# Design review: an antibody Fv against a DUF1059 protein

The target was a bacterial DUF1059 domain-containing protein, possibly a single domain of a longer chain. Its site combined a helical face of mixed charged, polar and hydrophobic character with neighbouring loops bearing tyrosine, proline and histidine.

Target sequence: MTRKYIDCREYPSEMNCSVALSADSDEELLEAAVQHATTVHKHSDSPELRSQLKSLFHNGTPPAEAPRRG

Starting Fv: VH: QVQLVQSGAEVKKPGSSVKVSCKASGGSLSNYYISWVRQAPGQGLEWMGGIISSYGFTNYAQKFQGRVTITADESTSTAYMELSSLRSEDTAVYYCARSRLGKGGSMPLVSPEFDIWGQGTTVTVSS VL: QSALTQPASVSASPGQSITISCTGTSSDVGSEFLYSWYQQHPGKAPKLLIFDNSKRPSGVSHRFSGSKSGNTASLTISGLQAEDEADYYCSSWGSGGTFVFGTGTKVTVL

The predicted pose of the binder on its target:
């Protein structure tokens, strides 16, 4: 098991979302990310959403400072 | 009908830079992800990076990080890819391609579904 | 990071069916990734054949079908015709929100 995270600060949104989520398993992290995306970002749970979220996983823990965006 | 029309072929020396343009004719770049993909002679397709101009968002393949810059000008519906410090192995055909942004929600969804491609721009790097 | 491995070449006679595999490396969440397929004739830009594992864009022949099982996507070309002789690439997500193309498969019609 490798701890992973996803960080809303890395990806553009119409709201400046600052949430980051971490978990010790991909299943836990993906389900948490889906709940966040559907309730906060108003997405429907879909294969497209899930593939995008999983692609954004990183090993380790999110940095304290916001990642740079273009 | 939207077309992606790219700039013409270029011959470059090692160490120089090239900037390839990709104009959306009959449409705009708004609400699309514009990607750059290259293909060396006899080789496969290699994704380089892309841009969502309306969000100011770019991402790059790690291999090209630091050498590639992708930009867009929404007023002219044109995306650009600039590759610096050219080497002979950068000889390739460079394509732009678009993917629609996913609907719904407050963030864009991007997928590997490039539905329209430019005609390609041949860049030859030789001394 | 993630590599998409395809057979280098496949050949068959007109009228036969072929299947091209595309194998990724992610298995932890039952492979949530979606795959696309492209056809490329010599000297031409790639053309999208399949997206979201199995969907066809308007104008693509029903002879092309896609499927996915676990970490393997498949493109099937039924009723093989001479014009199907081309290179075929799968594509999906790479690491860190990036994209990757498969290694490519040359289809030869005998």
């Amino acid at each position: 098991m490798t701890r992973k995270y996803i960080d809303c600060r890395e990806y553009p949104s119409e709201m400046n979302c600052s949430v980051a989520l971490s978990a010790d398993s991909d299943e836990e992290l993906l389900e948490a990310a889906v709940q966040h995306a559907t309730t906060v970002h108003k997405h429907s749970d879909s294969p497209e959403l899930r593939s995008q979220l999983k692609s954004l996983f990183h090993n380790g823990t999110p940095p304290a400072e916001a990642p740079r965006r273009g | 009908q939207v077309q992606l029309v790219q700039s013409g072929a270029e011959v470059k020396k090692p160490g120089s830079s090239v900037k390839v343009s990709c104009k959306a004719s009959g449409g705009s770049l708004s609400n699309y992800y514009i990607s750059w993909v290259r293909q060396a002679p006899g080789q496969g397709l290699e994704w380089m990076g892309g841009i969502i101009s309306s969000y100011g968002f770019t991402n790059y393949a790690q291999k090209f990080q630091g050498r590639v810059t992708i930009t867009a000008d929404e007023s002219t519906s044109t995306a650009y890819m600039e590759l610096s410090s050219l080497r002979s192995e950068d000889t390739a055909v460079y394509y732009c391609a678009r993917s629609r942004l996913g609907k719904g929600g407050s963030m864009p969804l991007v997928s590997p579904e490039f539905d329209i491609w430019g005609q390609g721009t041949t860049v030859t790097v030789s001394s | 990071q993630s590599a998409l491995t395809q057979p280098a070449s496949v050949s068959a006679s007109p009228g036969q069916s072929i299947t091209i595999s595309c194998t990724g490396t992610s298995s932890d969440v039952g492979s949530e990734f979606l795959y696309s397929w492209y056809q490329q004739h010599p000297g031409k830009a790639p053309k999208l054949l399949i997206f979201d594992n199995s969907k066809r864009p308007s104008g693509v022949s029903h002879r092309f079908s896609g499927s996915k099982s676990g970490n393997t996507a498949s493109l099937t070309i039924s009723g093989l015709q001479a014009e199907d002789e081309a290179d075929y690439y799968c594509s999906s997500w790479g690491s860190g929100g990036t994209f990757v193309f498969g290694t490519g498969t040359k289809v030869t019609v005998l």

Nothing here was measured; all structures and binding effects were predicted. Binder residues carry H: for the heavy chain or L: for the light chain, and unprefixed residues belong to the target. Numbering is sequential along each chain. Each design was built on the incumbent, the best binder up to that point.

## Design 1: H:p.Gly105Thr

The binder with H:p.Gly105Thr was predicted to underperform the incumbent. The CDR-H3 glycine had only grazed His41, Lys42 and His43, and the variant could not be placed reliably. The loop may have needed glycine's small size or backbone freedom.

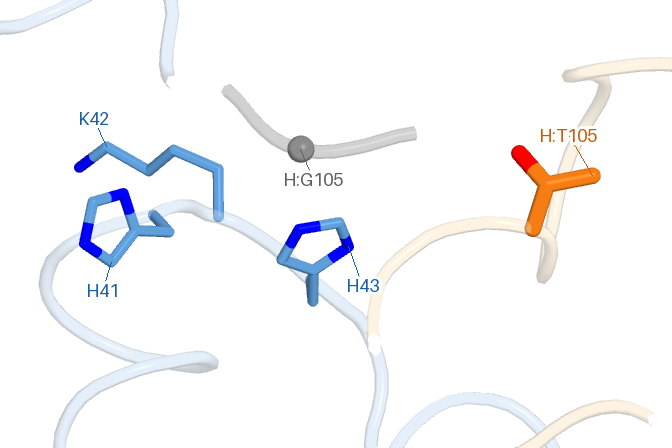
H:p.Gly105Thr overlaid on the incumbent's pose, with the old residue gray, the new one orange and target His41, Lys42 and His43 blue. Only one of the repeated predictions is pictured each time, with dashes for its possible hydrogen bonds; a bond that most other predictions lack is treated as absent in the text.

## Design 2: L:p.Asp28Trp

L:p.Asp28Trp yielded a looser predicted binder. The CDR-L1 aspartate had formed a salt bridge with Lys4 while lying near the like-charged Asp26. With tryptophan, no dependable binding mode emerged. Losing the bridge or adding bulk perhaps outweighed any relief from repulsion.

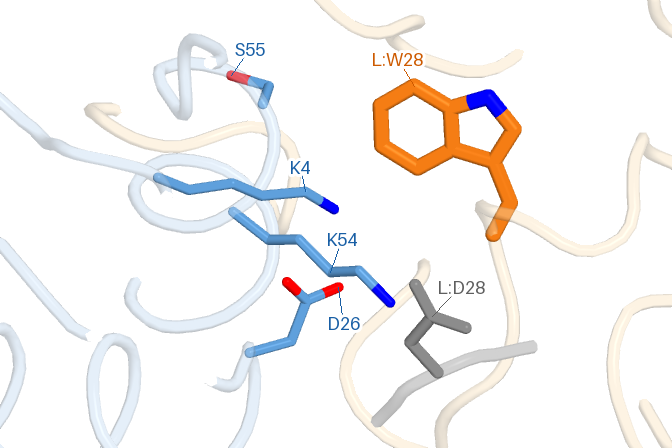
L:p.Asp28Trp overlaid on the incumbent's pose, near target Lys4 and Asp26.

## Design 3: H:p.Gly104Ser, H:p.Leu109Lys, L:p.Val29Leu

With H:p.Gly104Ser, H:p.Leu109Lys and L:p.Val29Leu in place, the modelled binder appeared to underperform the incumbent. In CDR-H3, H:Leu109 had rested against Leu49 and Gln52, while H:Gly104 skimmed His43. L:Val29 in CDR-L1 had no persistent contact. The variant's placement was uncertain. A charge beside hydrophobic Leu49 was a plausible cause, but the replacements were not separated.

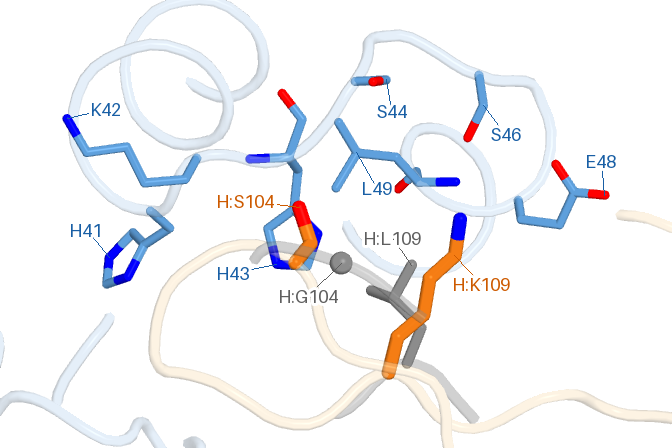
H:p.Leu109Lys and H:p.Gly104Ser overlaid on the incumbent's pose, near target His43, Glu48 and Leu49.

## Design 4: L:p.Asp52Asn

In predicted binding, the L:p.Asp52Asn variant was greatly improved, and it became the incumbent. The CDR-L2 aspartate had sat close to another negative charge, Glu48. Asparagine, similar in size but neutral, hydrogen-bonded to that glutamate, apparently turning repulsion into attraction.

CDR-H3 contacts also shifted. H:Pro108 gained a backbone hydrogen bond to Gln52, H:Val110 settled against the same residue, and H:Leu109 exchanged contact with Gln52 for Glu48.

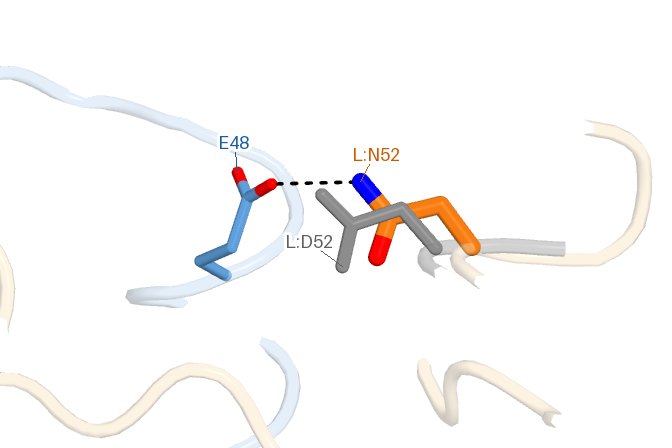
L:p.Asp52Asn beside target Glu48.

## Design 5: H:p.Leu109Asn

The H:p.Leu109Asn variant was expected to bind far more weakly than the incumbent. Leucine had lain against Glu48 and Leu49, whereas asparagine gave no convincing complex. Because the two side chains are similar in size, this single replacement suggested that the position needed hydrophobic character.

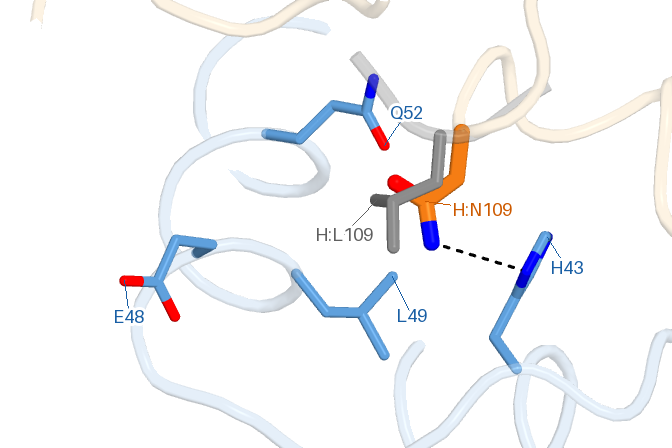
H:p.Leu109Asn with target His43, Glu48, Leu49 and Gln52.

## Design 6: H:p.Phe57Leu, H:p.Leu109Phe, L:p.Gly96Leu

The binder with H:p.Phe57Leu, H:p.Leu109Phe and L:p.Gly96Leu was predicted to underperform the incumbent by a wide margin. In CDR-H2, H:Leu57 kept the phenylalanine's contact with Pro12 but lost Tyr11. H:Phe109 still met Glu48 and Leu49, and L:Leu96 in CDR-L3 retained the backbone bond to Ser55 while reaching His58.

Although L:Leu34 gained a backbone bond to Ser51, H:Pro108 lost its packing with Tyr11 and its bond to Gln52. Poorer coverage of Tyr11 may have mattered, but no one replacement could be blamed.

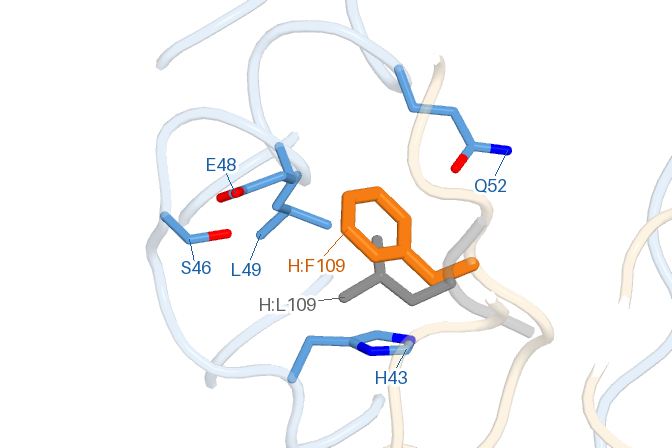
H:p.Leu109Phe among target His43, Glu48, Leu49 and Gln52.

## Design 7: H:p.Thr58Val, H:p.Leu109Lys, L:p.Phe33Ala

Together, H:p.Thr58Val, H:p.Leu109Lys and L:p.Phe33Ala yielded a much looser predicted binder, with no trustworthy orientation. H:Thr58 in CDR-H2 had scarcely reached Gly70, but H:Leu109 had covered Glu48 and Leu49, and L:Phe33 in CDR-L1 had lain across Lys54 and Ser55. Removing both hydrophobic side chains from the helical face probably contributed.

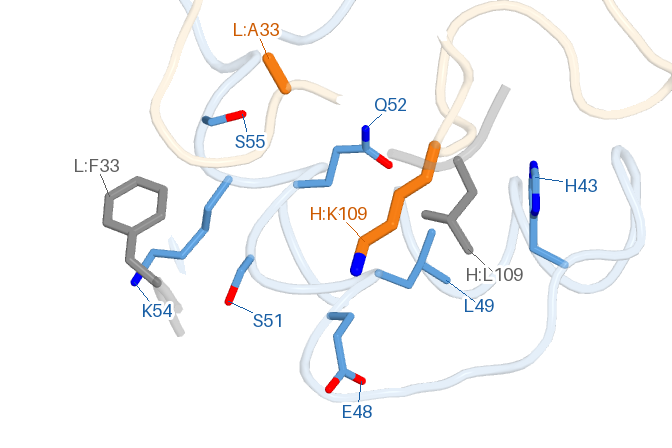
H:p.Leu109Lys and L:p.Phe33Ala with target Glu48, Leu49, Lys54 and Ser55.

## Design 8: H:p.Pro108Leu

With H:p.Pro108Leu in place, the modelled binder appeared to fall far short of the incumbent. Proline had nestled against Tyr11 and Pro12 and made backbone hydrogen bonds to Tyr11 and Gln52. The leucine variant found no reliable fit. Proline's ring likely held CDR-H3 in a shape that bridged the target's loop and helix.

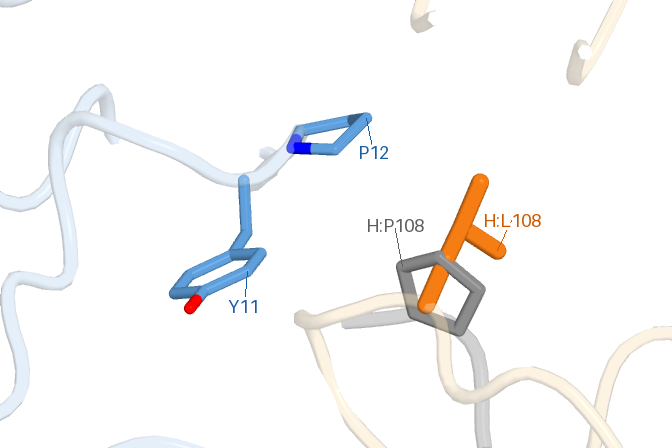
H:p.Pro108Leu beside target Tyr11 and Pro12.

## Design 9: H:p.Tyr33Glu, H:p.Gly56Asp, H:p.Leu109Ile

The variant with H:p.Tyr33Glu, H:p.Gly56Asp and H:p.Leu109Ile was improved in predicted binding, and all three replacements passed into the new incumbent. H:Glu33 in CDR-H1, like the tyrosine before it, had no stable target contact. H:Asp56 gained a backbone hydrogen bond to Arg69 from a previously unengaged CDR-H2 position. H:Ile109 kept Glu48 and Leu49 and added His43, although H:Val110 lost its packing with Gln52.

Isoleucine preserved hydrophobicity with different branching, which may have suited this surface. Its share of the gain was not isolated.

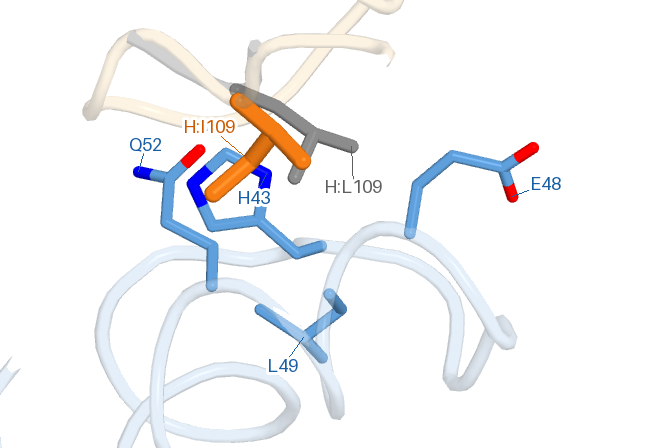
H:p.Leu109Ile with target His43, Glu48, Leu49 and Gln52.

## Design 10: H:p.Ser106Arg

The H:p.Ser106Arg variant was expected to bind more weakly than the incumbent. Arginine preserved this CDR-H3 position's backbone bonds to Glu14 and His41 and added contacts with Val40, Lys42 and His43. However, it lost serine's additional hydrogen bond to His41 and the contact with Met15. A compact polar fit seemed more valuable than longer reach.

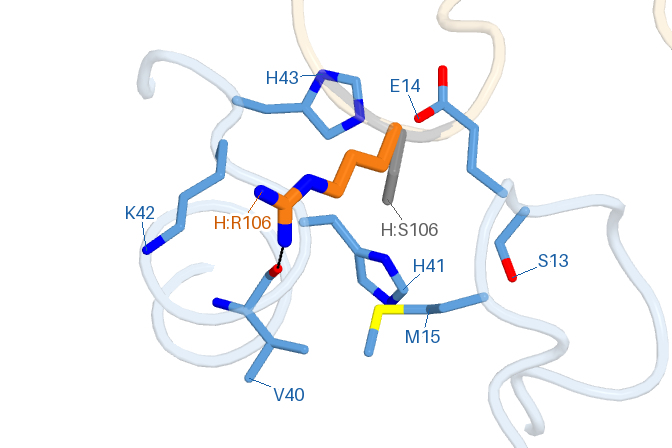
H:p.Ser106Arg among target Glu14, Met15, Val40, His41 and Lys42.

## Design 11: L:p.Gly94Thr

The binder with L:p.Gly94Thr was predicted to underperform the incumbent. Both residues merely brushed Ser55, so the effect was probably indirect. Its CDR-L3 neighbour L:Trp93 lost a hydrogen bond to Ser51 and contact with Gln52. H:Pro108 also lost its bond to Gln52, although H:Ile109 now touched that residue.

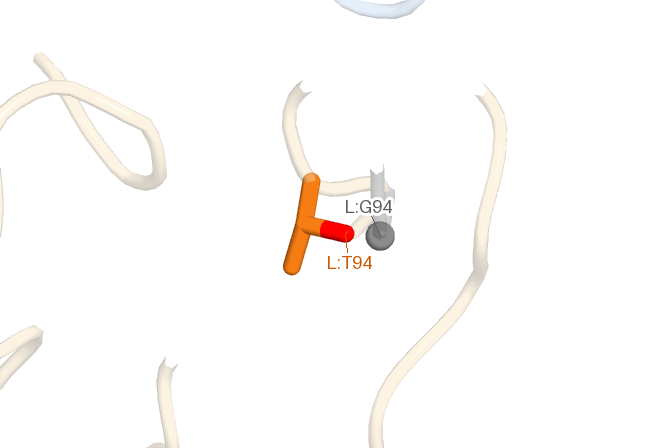
L:p.Gly94Thr, with no target residue near enough to be drawn.

## Design 12: H:p.Asp56Glu, L:p.Gly94Ser, L:p.Gly96Asp

Applying H:p.Asp56Glu, L:p.Gly94Ser and L:p.Gly96Asp yielded a looser predicted binder. H:Glu56 lost the bond to Arg69, L:Ser94 remained marginal to Ser55, and L:Asp96 kept the backbone pairing with Ser55. As in design 11, the hydrogen bonds from L:Trp93 to Ser51 and H:Pro108 to Gln52 disappeared. That recurrence hinted at a structural role for L:Gly94, without clearing the other replacements.

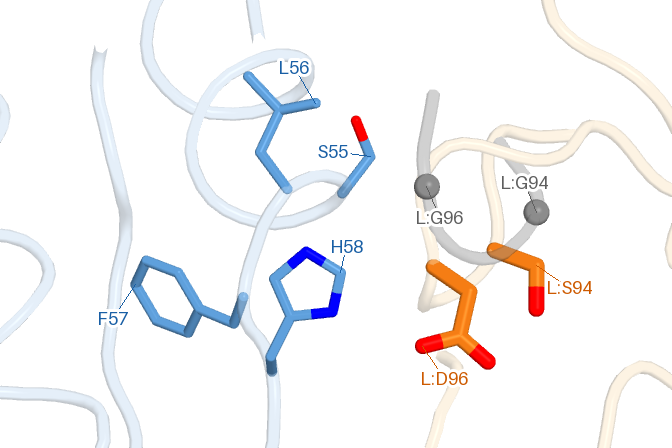
L:p.Gly96Asp and L:p.Gly94Ser near target Ser55 through His58.

## Design 13: H:p.Ser106Asp

With H:p.Ser106Asp in place, the modelled binder appeared to match the incumbent, and serine was retained. Aspartate kept both backbone pairings and the additional His41 bond that arginine had lost. It added hydrogen bonds to the backbones of Glu14 and Met15 and traded packing with Met15 for Ser13. The cost of burying a charge may have cancelled these gains.

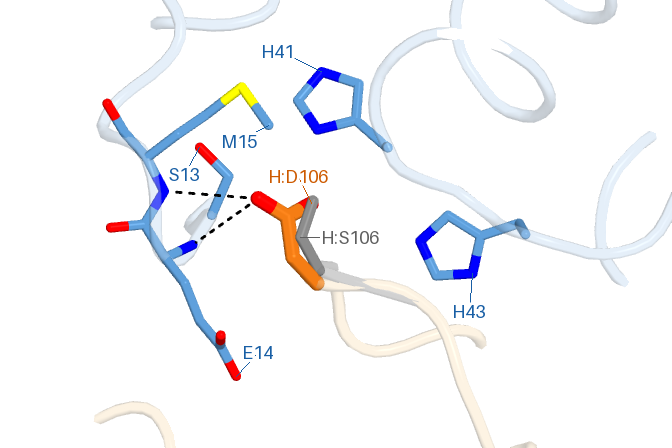
H:p.Ser106Asp among target Ser13, Glu14, Met15 and His41.

## Design 14: H:p.Ile109Lys

In predicted binding, the H:p.Ile109Lys variant was severely impaired. Isoleucine had fitted against His43, Glu48 and Leu49, while lysine left the complex poorly defined. Here lysine alone was enough to cause a loss. Any attraction to Glu48 apparently could not replace hydrophobic packing.

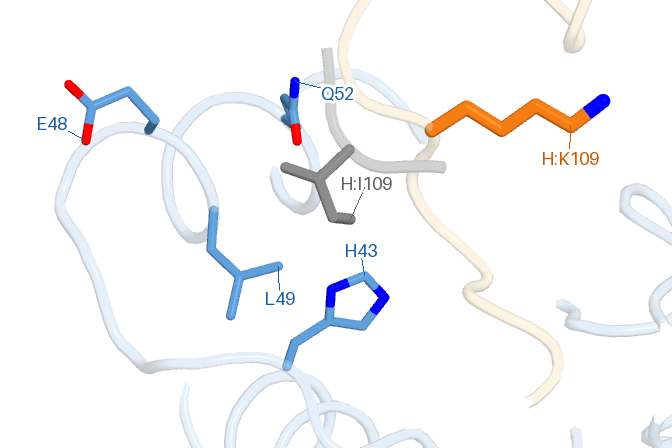
H:p.Ile109Lys with target His43, Glu48, Leu49 and Gln52.

## Design 15: H:p.Tyr55Phe, H:p.Pro108Ile, L:p.Gly96His

The variant with H:p.Tyr55Phe, H:p.Pro108Ile and L:p.Gly96His was expected to bind far more weakly than the incumbent. H:Phe55 in CDR-H2 still met Pro12, and L:His96 kept the Ser55 pairing while adding packing and a hydrogen bond with His58. H:Ile108 retained Pro12 and Gln52 but lost both interactions with Tyr11, and H:Ser106 and H:Met107 lost some packing. Design 8 made the missing proline the leading suspect.

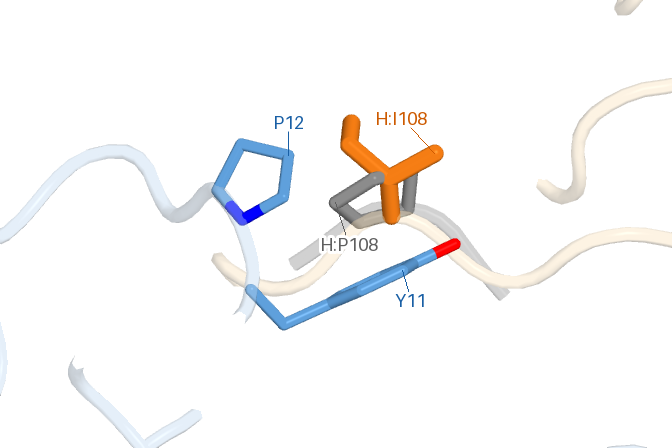
H:p.Pro108Ile beside target Tyr11 and Pro12.

## The resulting binder

Design 9 was the best overall, with far stronger predicted binding than the starting Fv and a confidently modelled interface. It carried L:p.Asp52Asn, H:p.Tyr33Glu, H:p.Gly56Asp and H:p.Leu109Ile.

Final Fv: VH: QVQLVQSGAEVKKPGSSVKVSCKASGGSLSNYEISWVRQAPGQGLEWMGGIISSYDFTNYAQKFQGRVTITADESTSTAYMELSSLRSEDTAVYYCARSRLGKGGSMPIVSPEFDIWGQGTTVTVSS VL: QSALTQPASVSASPGQSITISCTGTSSDVGSEFLYSWYQQHPGKAPKLLIFNNSKRPSGVSHRFSGSKSGNTASLTISGLQAEDEADYYCSSWGSGGTFVFGTGTKVTVL

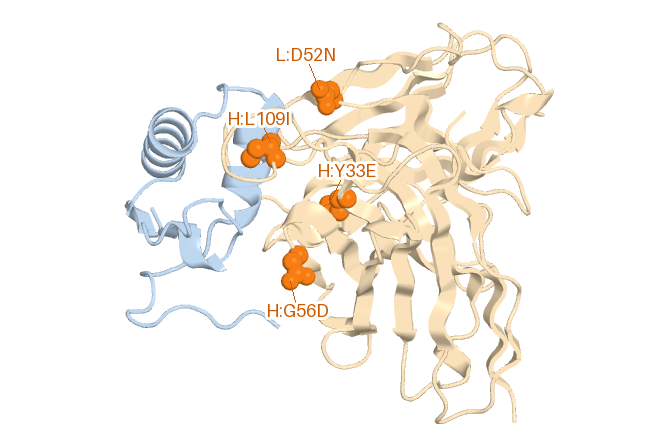
The final complex, with the target pale blue, the binder pale orange and side chains changed from the start as orange spheres.

## What the target wanted

The predictions favored an interface centred on CDR-H3, with a short polar side chain at H:106, proline at H:108 and a branched hydrophobic residue at H:109. Opposite Glu48, they strongly preferred neutral, hydrogen-bonding asparagine to aspartate at L:52.

The best model also placed H:Tyr55, H:Phe57 and H:Met107 around the Tyr11–Pro12 loop, H:Asp56 at Arg69, and the aromatic L:Phe33 and L:Trp93 along the helical face, though none of these was tested alone.

The predictions argued against asparagine or lysine at H:109, arginine at H:106, tryptophan at L:28, and threonine in place of H:Gly105 or L:Gly94. Designs that gained peripheral contacts with His58 while loosening their hold on Tyr11 fared much worse.